Fitting an antibody Fv to a DUF1902 protein

A lone tyrosine is the only aromatic residue at this site on a DUF1902 domain-containing protein from Candidatus Kaiserbacteria. It lies in a helical stretch, alongside strand residues that complete the surface.

Target: MNTFEKGTVKILLYKDTESGVWYGSALEFNLTVDGDDREVVFLELSRAIKDYIVSAREIGSAALLNQEADPDLLALWYAHSENRALATPSPYTPYLAGTESIAHG

Starting antibody: VH: EVQLVESGGGLVQPGGSLRLSCAASGYTFSIFYTHWVRQAPGKGLEWVGYNRVYGSTINYNEKFKGRFTISSDKSKNTAYLQMNSLRAEDTAVYYCSRSFLEILPQYWGQGTLVTVSS VL: DIQMTQSPSSLSASVGDRVTITCRASQAIDDELAWYQQKPGKAPKLLIYSASSLFTGVPSRFSGSGSGTDFTLTISSLQPEDFATYYCQELKSLPWTFGQGTKVEIK

The predicted pose of the binder on its target:
């Protein structure tokens, strides 16, 4: 369980295979940013995570840090991080599956 | 710091149009809701609508649907309120406000005055 | 639409007084109510959300209570900076409506 002061969130950087648009998601926050440049999207996601944590703290809702993740994105995260094929096709091509610490603020 | 600055208000005749802007800074614009709320002189607050870039989410107070259009430009970190077919009762200070959830406008701009008068 | 009725419309009070403002919803809204403070020429500021939760940085002399249809904002010891207009807002269903406001004036 994440708190305002510690924990982790799964991050996924991925591309819509058809449109070519890049996405960055923080899975337990159900937070997504998008853009045309992979590196810009990654930096925007990092900033968005920080803003999200600050806002959740302001309204005192730890539940917003512990949401049920989108099951399709979660499957993509595990498949990519474990170098496994998905059981069903995804419209997204993963690039990075990792975690971010909540403690950094 | 979180800042919202409204602009585009002014004097307009009945039946006219205006586009208000809400320039945002100090936060990740695309993941927060931007609300429009108005206040007629000497009166209370009235919610107009909101949008958020993420998820392409827009909702309106039904009172204004069809005359007012909410949009945004992510590249400029700016939300817009297009007001058409303006009437005298639309005279108000128009605020934009940021909220984390689709409820609870938390951070507000200072407002821009729209006066609809012949 | 949900109608929000505030009482009183205005009141006069002295520094140090306990001030109570009420808000009634036309139908049940659980605890989905916020309170705002607005000073002349300024934008509203959020004070209370979820009926009783203090927003960050709000002084502890402000408190909120109630659920369902009847809600109360209390200022336990009025300070000079608290002379303002106070609004409630329901957050249960669109369009989110505000009460008409309660002006707190210096006696």
């Amino acid at each position: 369980m994440n708190t305002f002061e510690k924990g982790t969130v799964k991050i996924l950087l991925y591309k819509d295979t058809e449109s070519g648009v890049w996405y960055g998601s923080a899975l337990e926050f159900n937070l997504t940013v998008d853009g045309d440049d992979r590196e810009v999207v990654f930096l925007e996601l990092s900033r968005a995570i920080k803003d999200y944590i600050v806002s959740a703290r302001e309204i005192g809702s730890a539940a917003l840090l512990n949401q049920e993740a989108d099951p399709d994105l979660l499957a993509l995260w595990y498949a990519h991080s474990e170098n496994r094929a998905l059981a069903t096709p995804s419209p997204y091509t993963p690039y990075l599956a990792g975690t971010e610490s909540i403690a950094h603020g | 710091e979180v800042q919202l600055v409204e602009s585009g208000g002014g004097l307009v005749q009945p039946g006219g149009s205006l586009r208000l802007s809400c320039a945002a800074s100090g936060y990740t614009f695309s993941i927060f809701y931007t609300h429009w709320v108005r206040q007629a002189p000497g009166k209370g607050l009235e919610w107009v609508g909101y949008n958020r870039v993420y998820g392409s989410t827009i909702n309106y107070n039904e009172k204004f649907k069809g005359r007012f259009t909410i949009s945004s430009d992510k590249s400029k970190n700016t939300a817009y309120l297009q007001m058409n077919s303006l009437r005298a009762e639309d005279t108000a200070v128009y605020y934009c406000s940021r909220s984390f959830l689709e409820i609870l406008p938390q951070y507000w701009g200072q407002g821009t005055l729209v006066t609809v008068s012949s | 639409d949900i109608q929000m009725t505030q009482s009183p419309s205005s009141l006069s009070a002295s520094v140090g007084d306990r001030v109570t403002i009420t808000c009634r919803a036309s139908q049940a809204i659980d605890d989905e109510l916020a309170w705002y403070q607005q000073k002349p020429g300024k934008a509203p500021k959020l004070l209370i959300y979820s009926a009783s939760s203090l927003f960050t940085g709000v002084p502890s002399r402000f408190s909120g209570s109630g659920s369902g249809t009847d809600f109360t904002l209390t200022i336990s010891s009025l300070q000079p900076e608290d002379f303002a207009t106070y609004y409630c807002q329901e957050l249960k269903s669109l369009p989110w409506t505000f009460g008409q406001g309660t002006k707190v004036e210096i006696k």

All structures and binding effects here come from computational prediction, with no laboratory test behind them. Antibody residues carry H: or L: for the heavy or light chain and are numbered sequentially along each; target residues have no prefix. Each step alters the current lead, the best design so far. At first that is the starting antibody, which has no reliable modelled position on the target.

Does H:F32→S/H:R98→H improve, impair or maintain binding? It likely impairs it, the prediction says. CDR-H1 loses an aromatic ring and CDR-H3 a dependable positive charge. Neither design docks convincingly, so contacts cannot tell which loss matters.

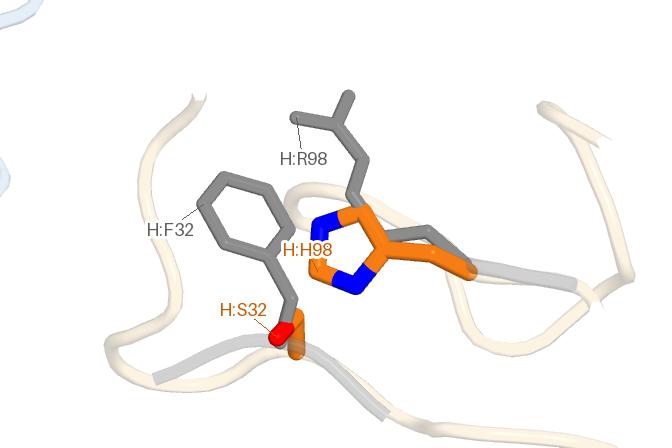
H:F32→S/H:R98→H in overlay, with no target residue near enough to draw; close-ups show old side chains in gray, new ones in orange and target residues in blue. Dashes in these pictures mark polar contacts in a single prediction; the text goes by what most predictions agree on, which may be fewer bonds.

Can H:Y27→Q be regarded as beneficial? No, it is predicted to be detrimental. An aromatic residue here often supports the shape of CDR-H1, which glutamine may do less well, but there is no trustworthy pose to confirm that.

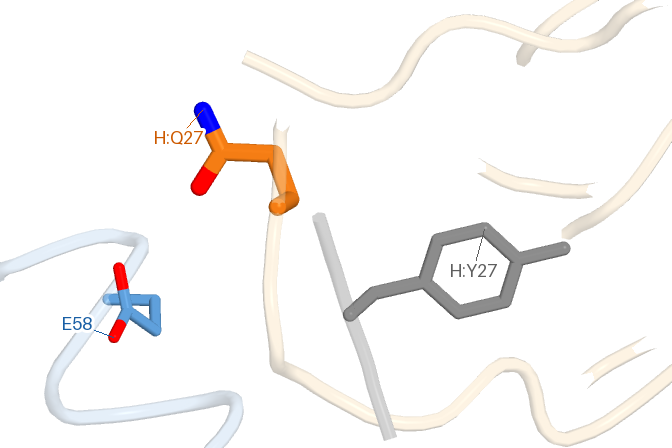
H:Y27→Q in overlay, with target E58.

Is binding up, down or flat after H:G26→W/H:L101→M? Down, as computed. A bulky ring replaces a flexible glycine in CDR-H1, and a branched side chain becomes linear in CDR-H3. Placement stays uncertain and the cause unknown.

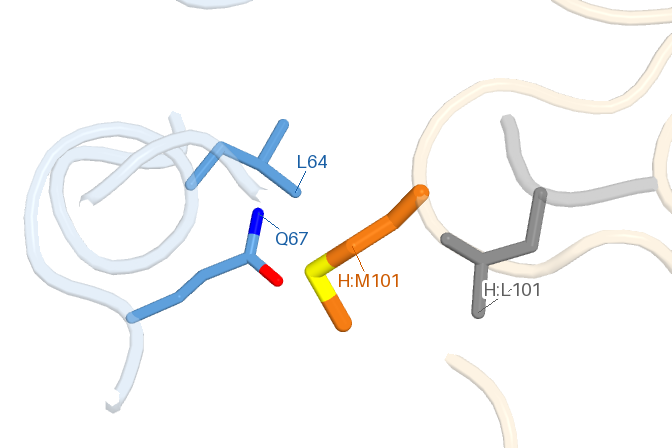
H:L101→M in overlay, with target L64 and Q67.

After H:Y54→H/H:L101→T, does the antibody bind more or less avidly? Less avidly, the model suggests. Both substitutions shrink a side chain and reduce nonpolar surface, in CDR-H2 and CDR-H3 respectively, and no dependable interface emerges.

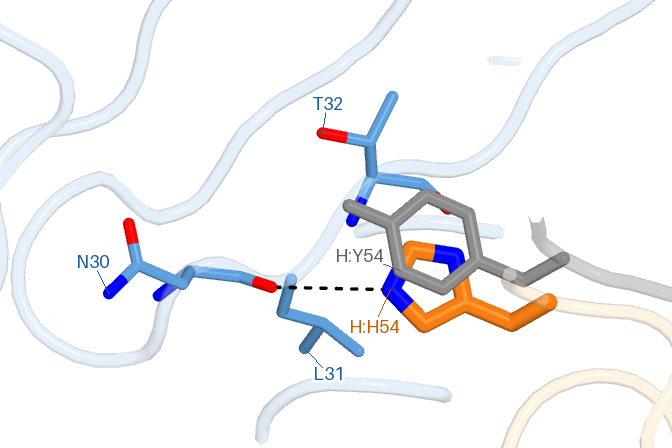
H:Y54→H with target N30, L31 and T32.

Is binding enhanced by L:Y49→N? No, it is predicted to be essentially unaltered. This framework position beside CDR-L2 trades its ring for a small amide. With both designs lacking a settled pose, that says little about its role, and the tyrosine stays.

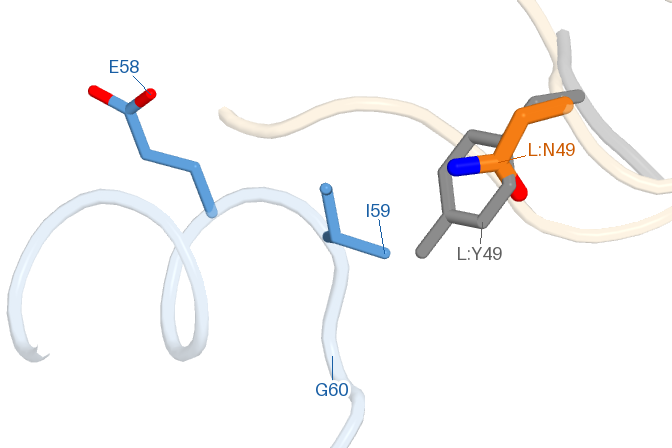
L:Y49→N with target E58, I59 and G60.

Following H:T28→R/H:R98→Y, how does the antibody compare with the current lead? It is expected to bind worse. CDR-H1 gains a positive charge while CDR-H3 loses one, and no reliable contacts separate their effects.

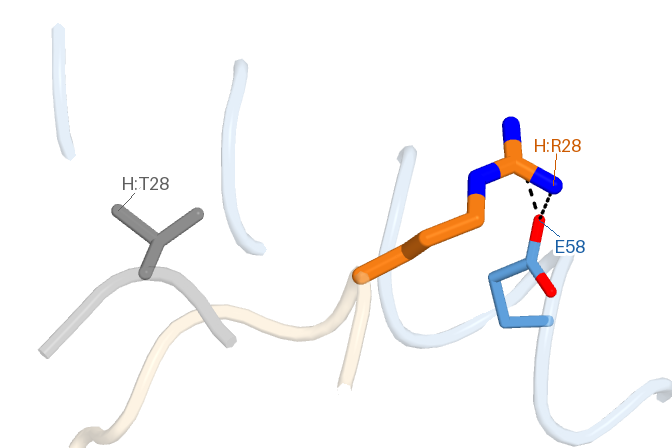
H:T28→R in overlay, with target E58.

Does H:I31→L/H:Y54→D improve, impair or maintain binding? Predicted binding is impaired. The first substitution shifts a branch point in CDR-H1, and the second puts a short acid in CDR-H2. The docking is again too uncertain to explain the result, and the starting antibody remains the current lead.

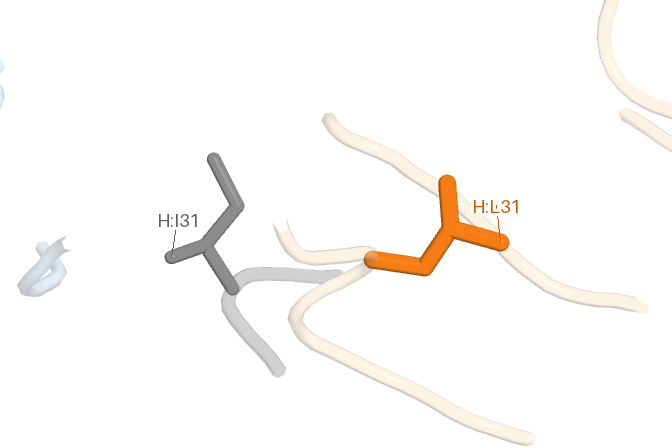
H:I31→L in overlay, with no target residue near enough to draw.

Can H:Y54→Q/H:Q106→E be regarded as beneficial? Yes, the predicted gain is large, and this becomes the current lead. A well-defined pose appears, in which H:Q54 of CDR-H2 hydrogen bonds to the backbone of target T32, while H:E106 of CDR-H3 only grazes I59. A glutamine amide suits the exposed backbone of a strand, but the substitutions arrive together, so neither can claim the gain alone.

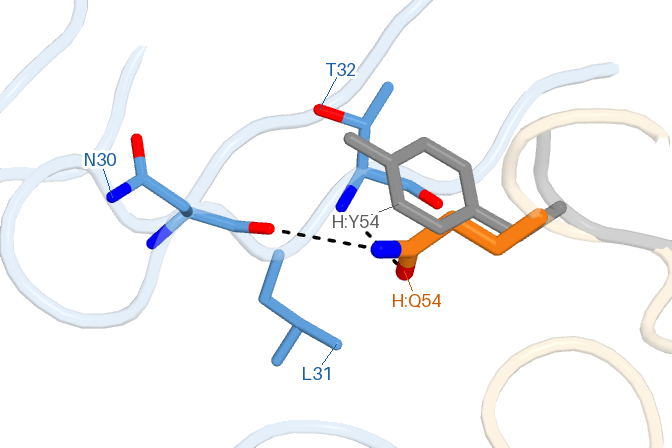
H:Y54→Q with target N30, L31 and T32.

Is binding up, down or flat after H:F100→R? Sharply down, by prediction. H:F100 in CDR-H3 rests against target Y52, S55, A56 and L64, and with arginine the pose is no longer credible. This largely nonpolar patch probably offers a buried charge no compensation.

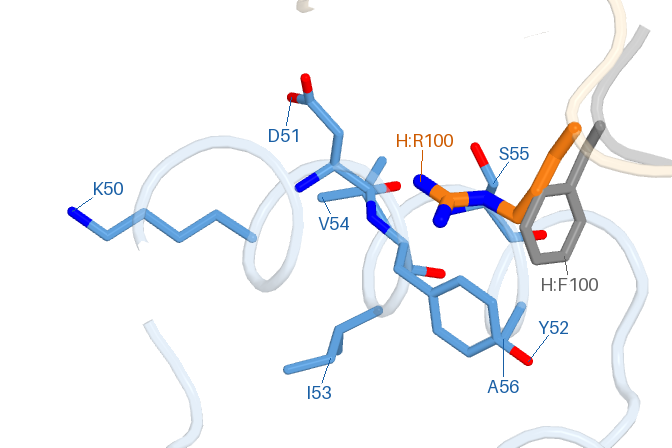
H:F100→R laid onto the earlier pose, with target residues including Y52, S55 and A56.

After L:Y49→V/L:F55→W, does the antibody bind more or less avidly? Apparently neither; modelled binding looks unchanged. L:Y49 packs against I59 and hydrogen bonds to the backbone of E58 and I59, whereas valine keeps no lasting contact. In CDR-L2, L:W55 touches both E58 and I59, where phenylalanine reaches only E58. The H:S30 hydrogen bond to E44 also goes. The larger ring may offset the losses, or these contacts may count for little. The pair is not kept.

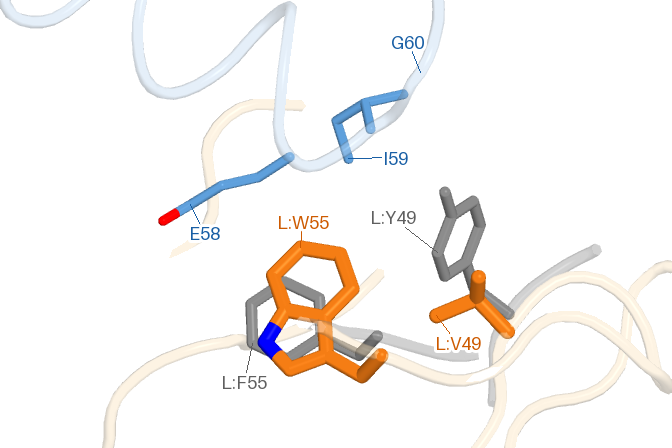
L:Y49→V/L:F55→W with target E58, I59 and G60.

Is binding enhanced by H:F100→L? Yes, it is predicted to be enhanced, and leucine is carried forward. It retains Y52, S55 and A56 and, in this model, touches I59 instead of L64. Elsewhere H:Y107 comes to lie against E58, while hydrogen bonds from H:T28 to the A48 backbone and from H:S30 to E44 disappear. A smaller hydrophobic side chain may let CDR-H3 settle more comfortably on the helix.

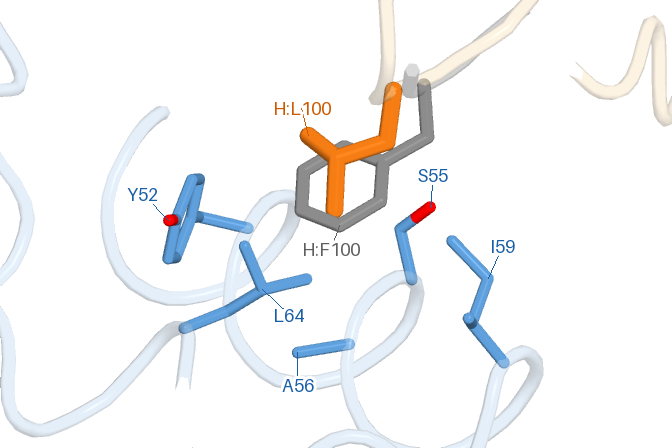
H:F100→L with target Y52, S55, A56, I59 and L64.

Following H:L101→V, how does the antibody compare with the current lead? It is computed to bind comparably. Leucine touches I59 and L64, and the shorter valine only L64. The I59 contact thus seems dispensable here, but leucine stays.

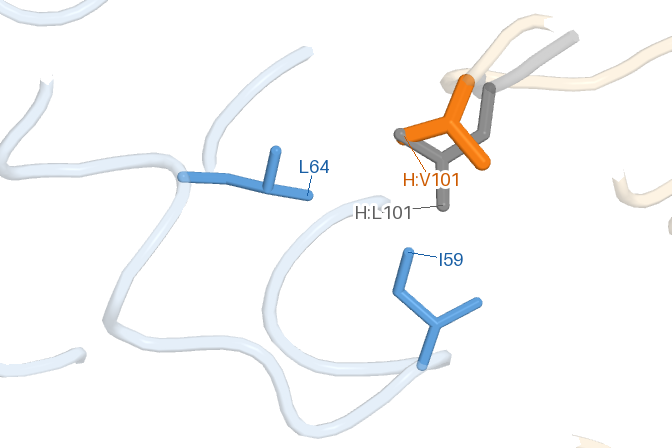
H:L101→V with target I59 and L64.

Does L:W96→L improve, impair or maintain binding? It likely improves it, according to the model, and joins the current lead. Neither side chain at this CDR-L3 position touches the target consistently, yet H:R98 gains a hydrogen bond to S55 and a salt bridge with E58. The effect is presumably indirect: this position usually lies where the two chains meet, and less bulk there may let CDR-H3 shift.

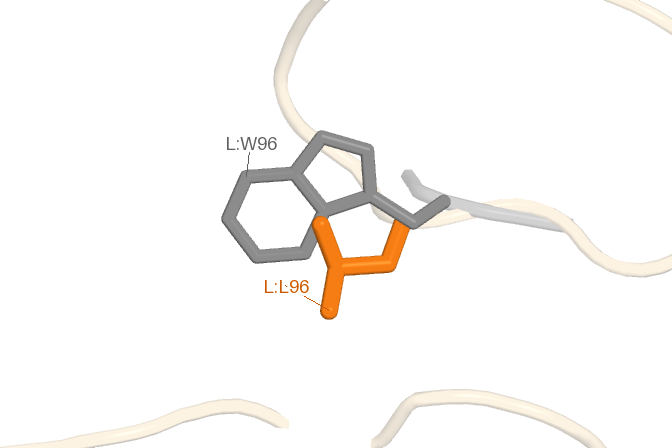
L:W96→L, with no target residue near enough to draw.

Can H:L100→M be regarded as beneficial? No, it is expected to be detrimental. Both residues touch Y52, S55, A56, I59 and L64, so the contacts do not explain the drop. Perhaps compact, branched leucine fits this patch better than either a flexible chain or a broad ring.

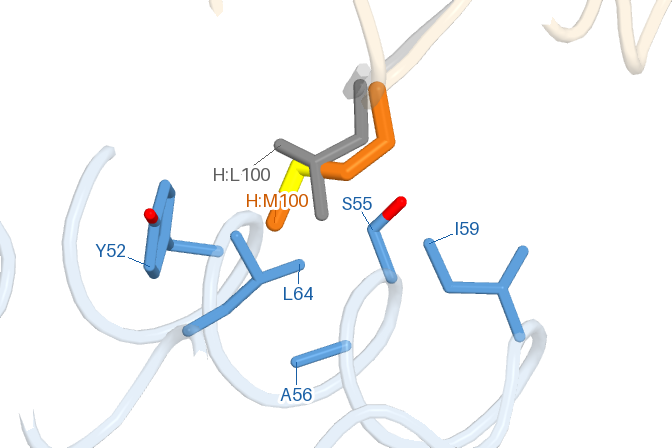
H:L100→M with target Y52, S55, A56, I59 and L64.

Is binding up, down or flat after H:Q54→G? Far down, the prediction says. In the current lead, glutamine hydrogen bonds to the backbone of N30 and T32 and packs against L31; glycine merely brushes D34. A close approach between the like charges of H:E106 and E58 also vanishes, without rescuing the design. This single substitution suggests that the glutamine anchors CDR-H2 to the strand.

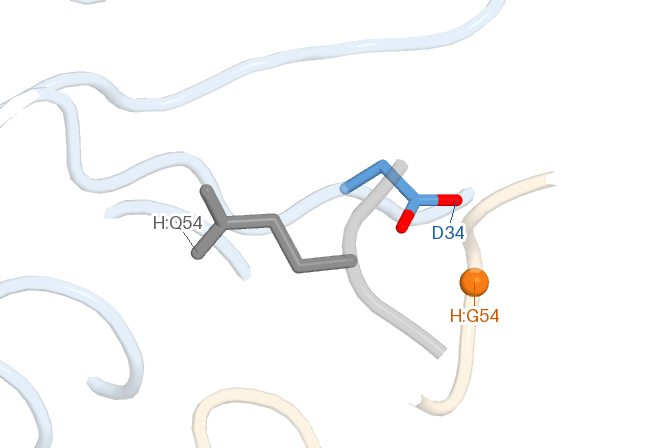
H:Q54→G in overlay, with target D34.

After H:L101→P, does the antibody bind more or less avidly? Much less avidly, as modelled. Proline gives up both I59 and L64. H:R98 loses its bonds to S55 and E58, and H:L100 loses A56; new contacts from H:T28 to D51 and from H:E106 to S55 do not compensate. Since valine is tolerated, the likely trouble is proline's constrained backbone reshaping the loop, together with the loss of L64.

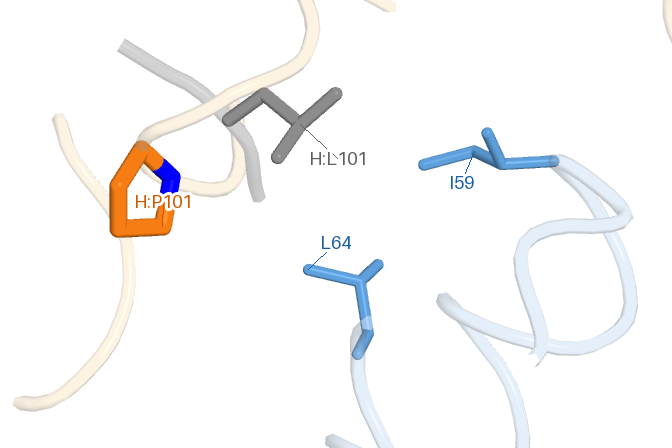
H:L101→P with target I59 and L64.

Is binding enhanced by L:T56→S? No, it is essentially unaltered in the prediction. Both CDR-L2 side chains lie against E58, so threonine's extra methyl appears to add little. The substitution is not kept.

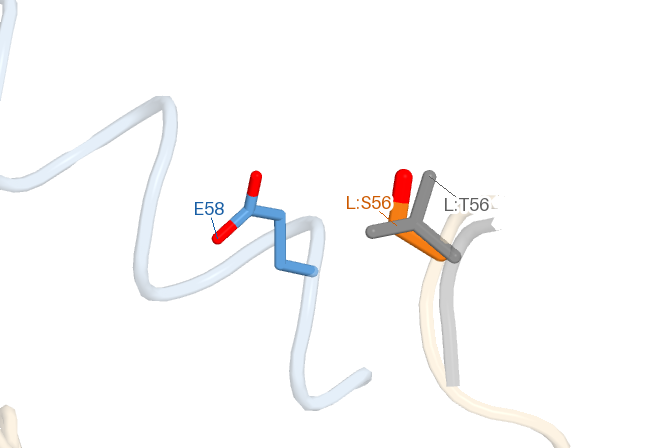
L:T56→S with target E58.

The best design overall carries H:Y54→Q/H:F100→L/H:Q106→E/L:W96→L. It has a confidently modelled interface and is predicted to bind far better than the starting antibody.

Final antibody: VH: EVQLVESGGGLVQPGGSLRLSCAASGYTFSIFYTHWVRQAPGKGLEWVGYNRVQGSTINYNEKFKGRFTISSDKSKNTAYLQMNSLRAEDTAVYYCSRSLLEILPEYWGQGTLVTVSS VL: DIQMTQSPSSLSASVGDRVTITCRASQAIDDELAWYQQKPGKAPKLLIYSASSLFTGVPSRFSGSGSGTDFTLTISSLQPEDFATYYCQELKSLPLTFGQGTKVEIK

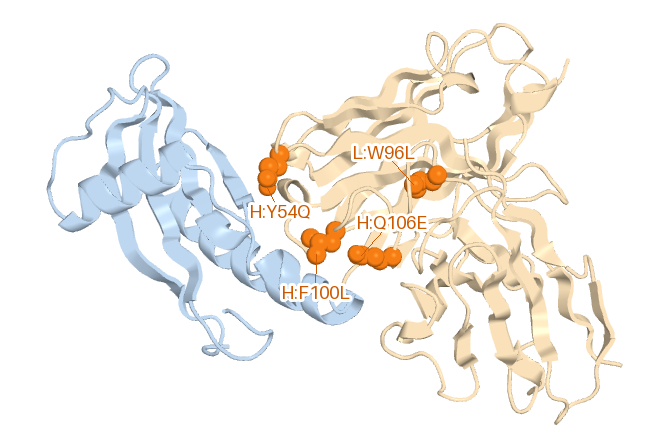
The whole final complex, with the target in pale blue, the antibody in pale orange and side chains that differ from the start as orange spheres.

What, then, does this target want? The predictions favor hydrophobic CDR-H3 side chains on the patch formed by Y52, A56, I59 and L64. Leucine does best of those tried at H:100, and leucine or valine serves at H:101. They also favor a side chain at H:54 that can hydrogen bond to the strand backbone at N30 and T32, as glutamine does, and leucine over tryptophan at L:96, away from the target.

The final model adds contacts that no step isolates. H:R98 pairs with S55 and E58, and framework H:K74 forms salt bridges with D34 and E44. In CDR-H1, H:T28 hydrogen bonds to D51, H:I31 packs against L31, A48 and Y52, and H:F32 lies on D51 and S55. H:L104 and H:Y107 meet I59 and E58 respectively. The light-chain contacts at L:49, L:55 and L:56 seem more forgiving, and H:E106 remains near the like-charged E58, so its own value is uncertain.

Above all, the predictions argue against arginine at H:100, proline at H:101 and glycine at H:54, and less strongly against methionine at H:100.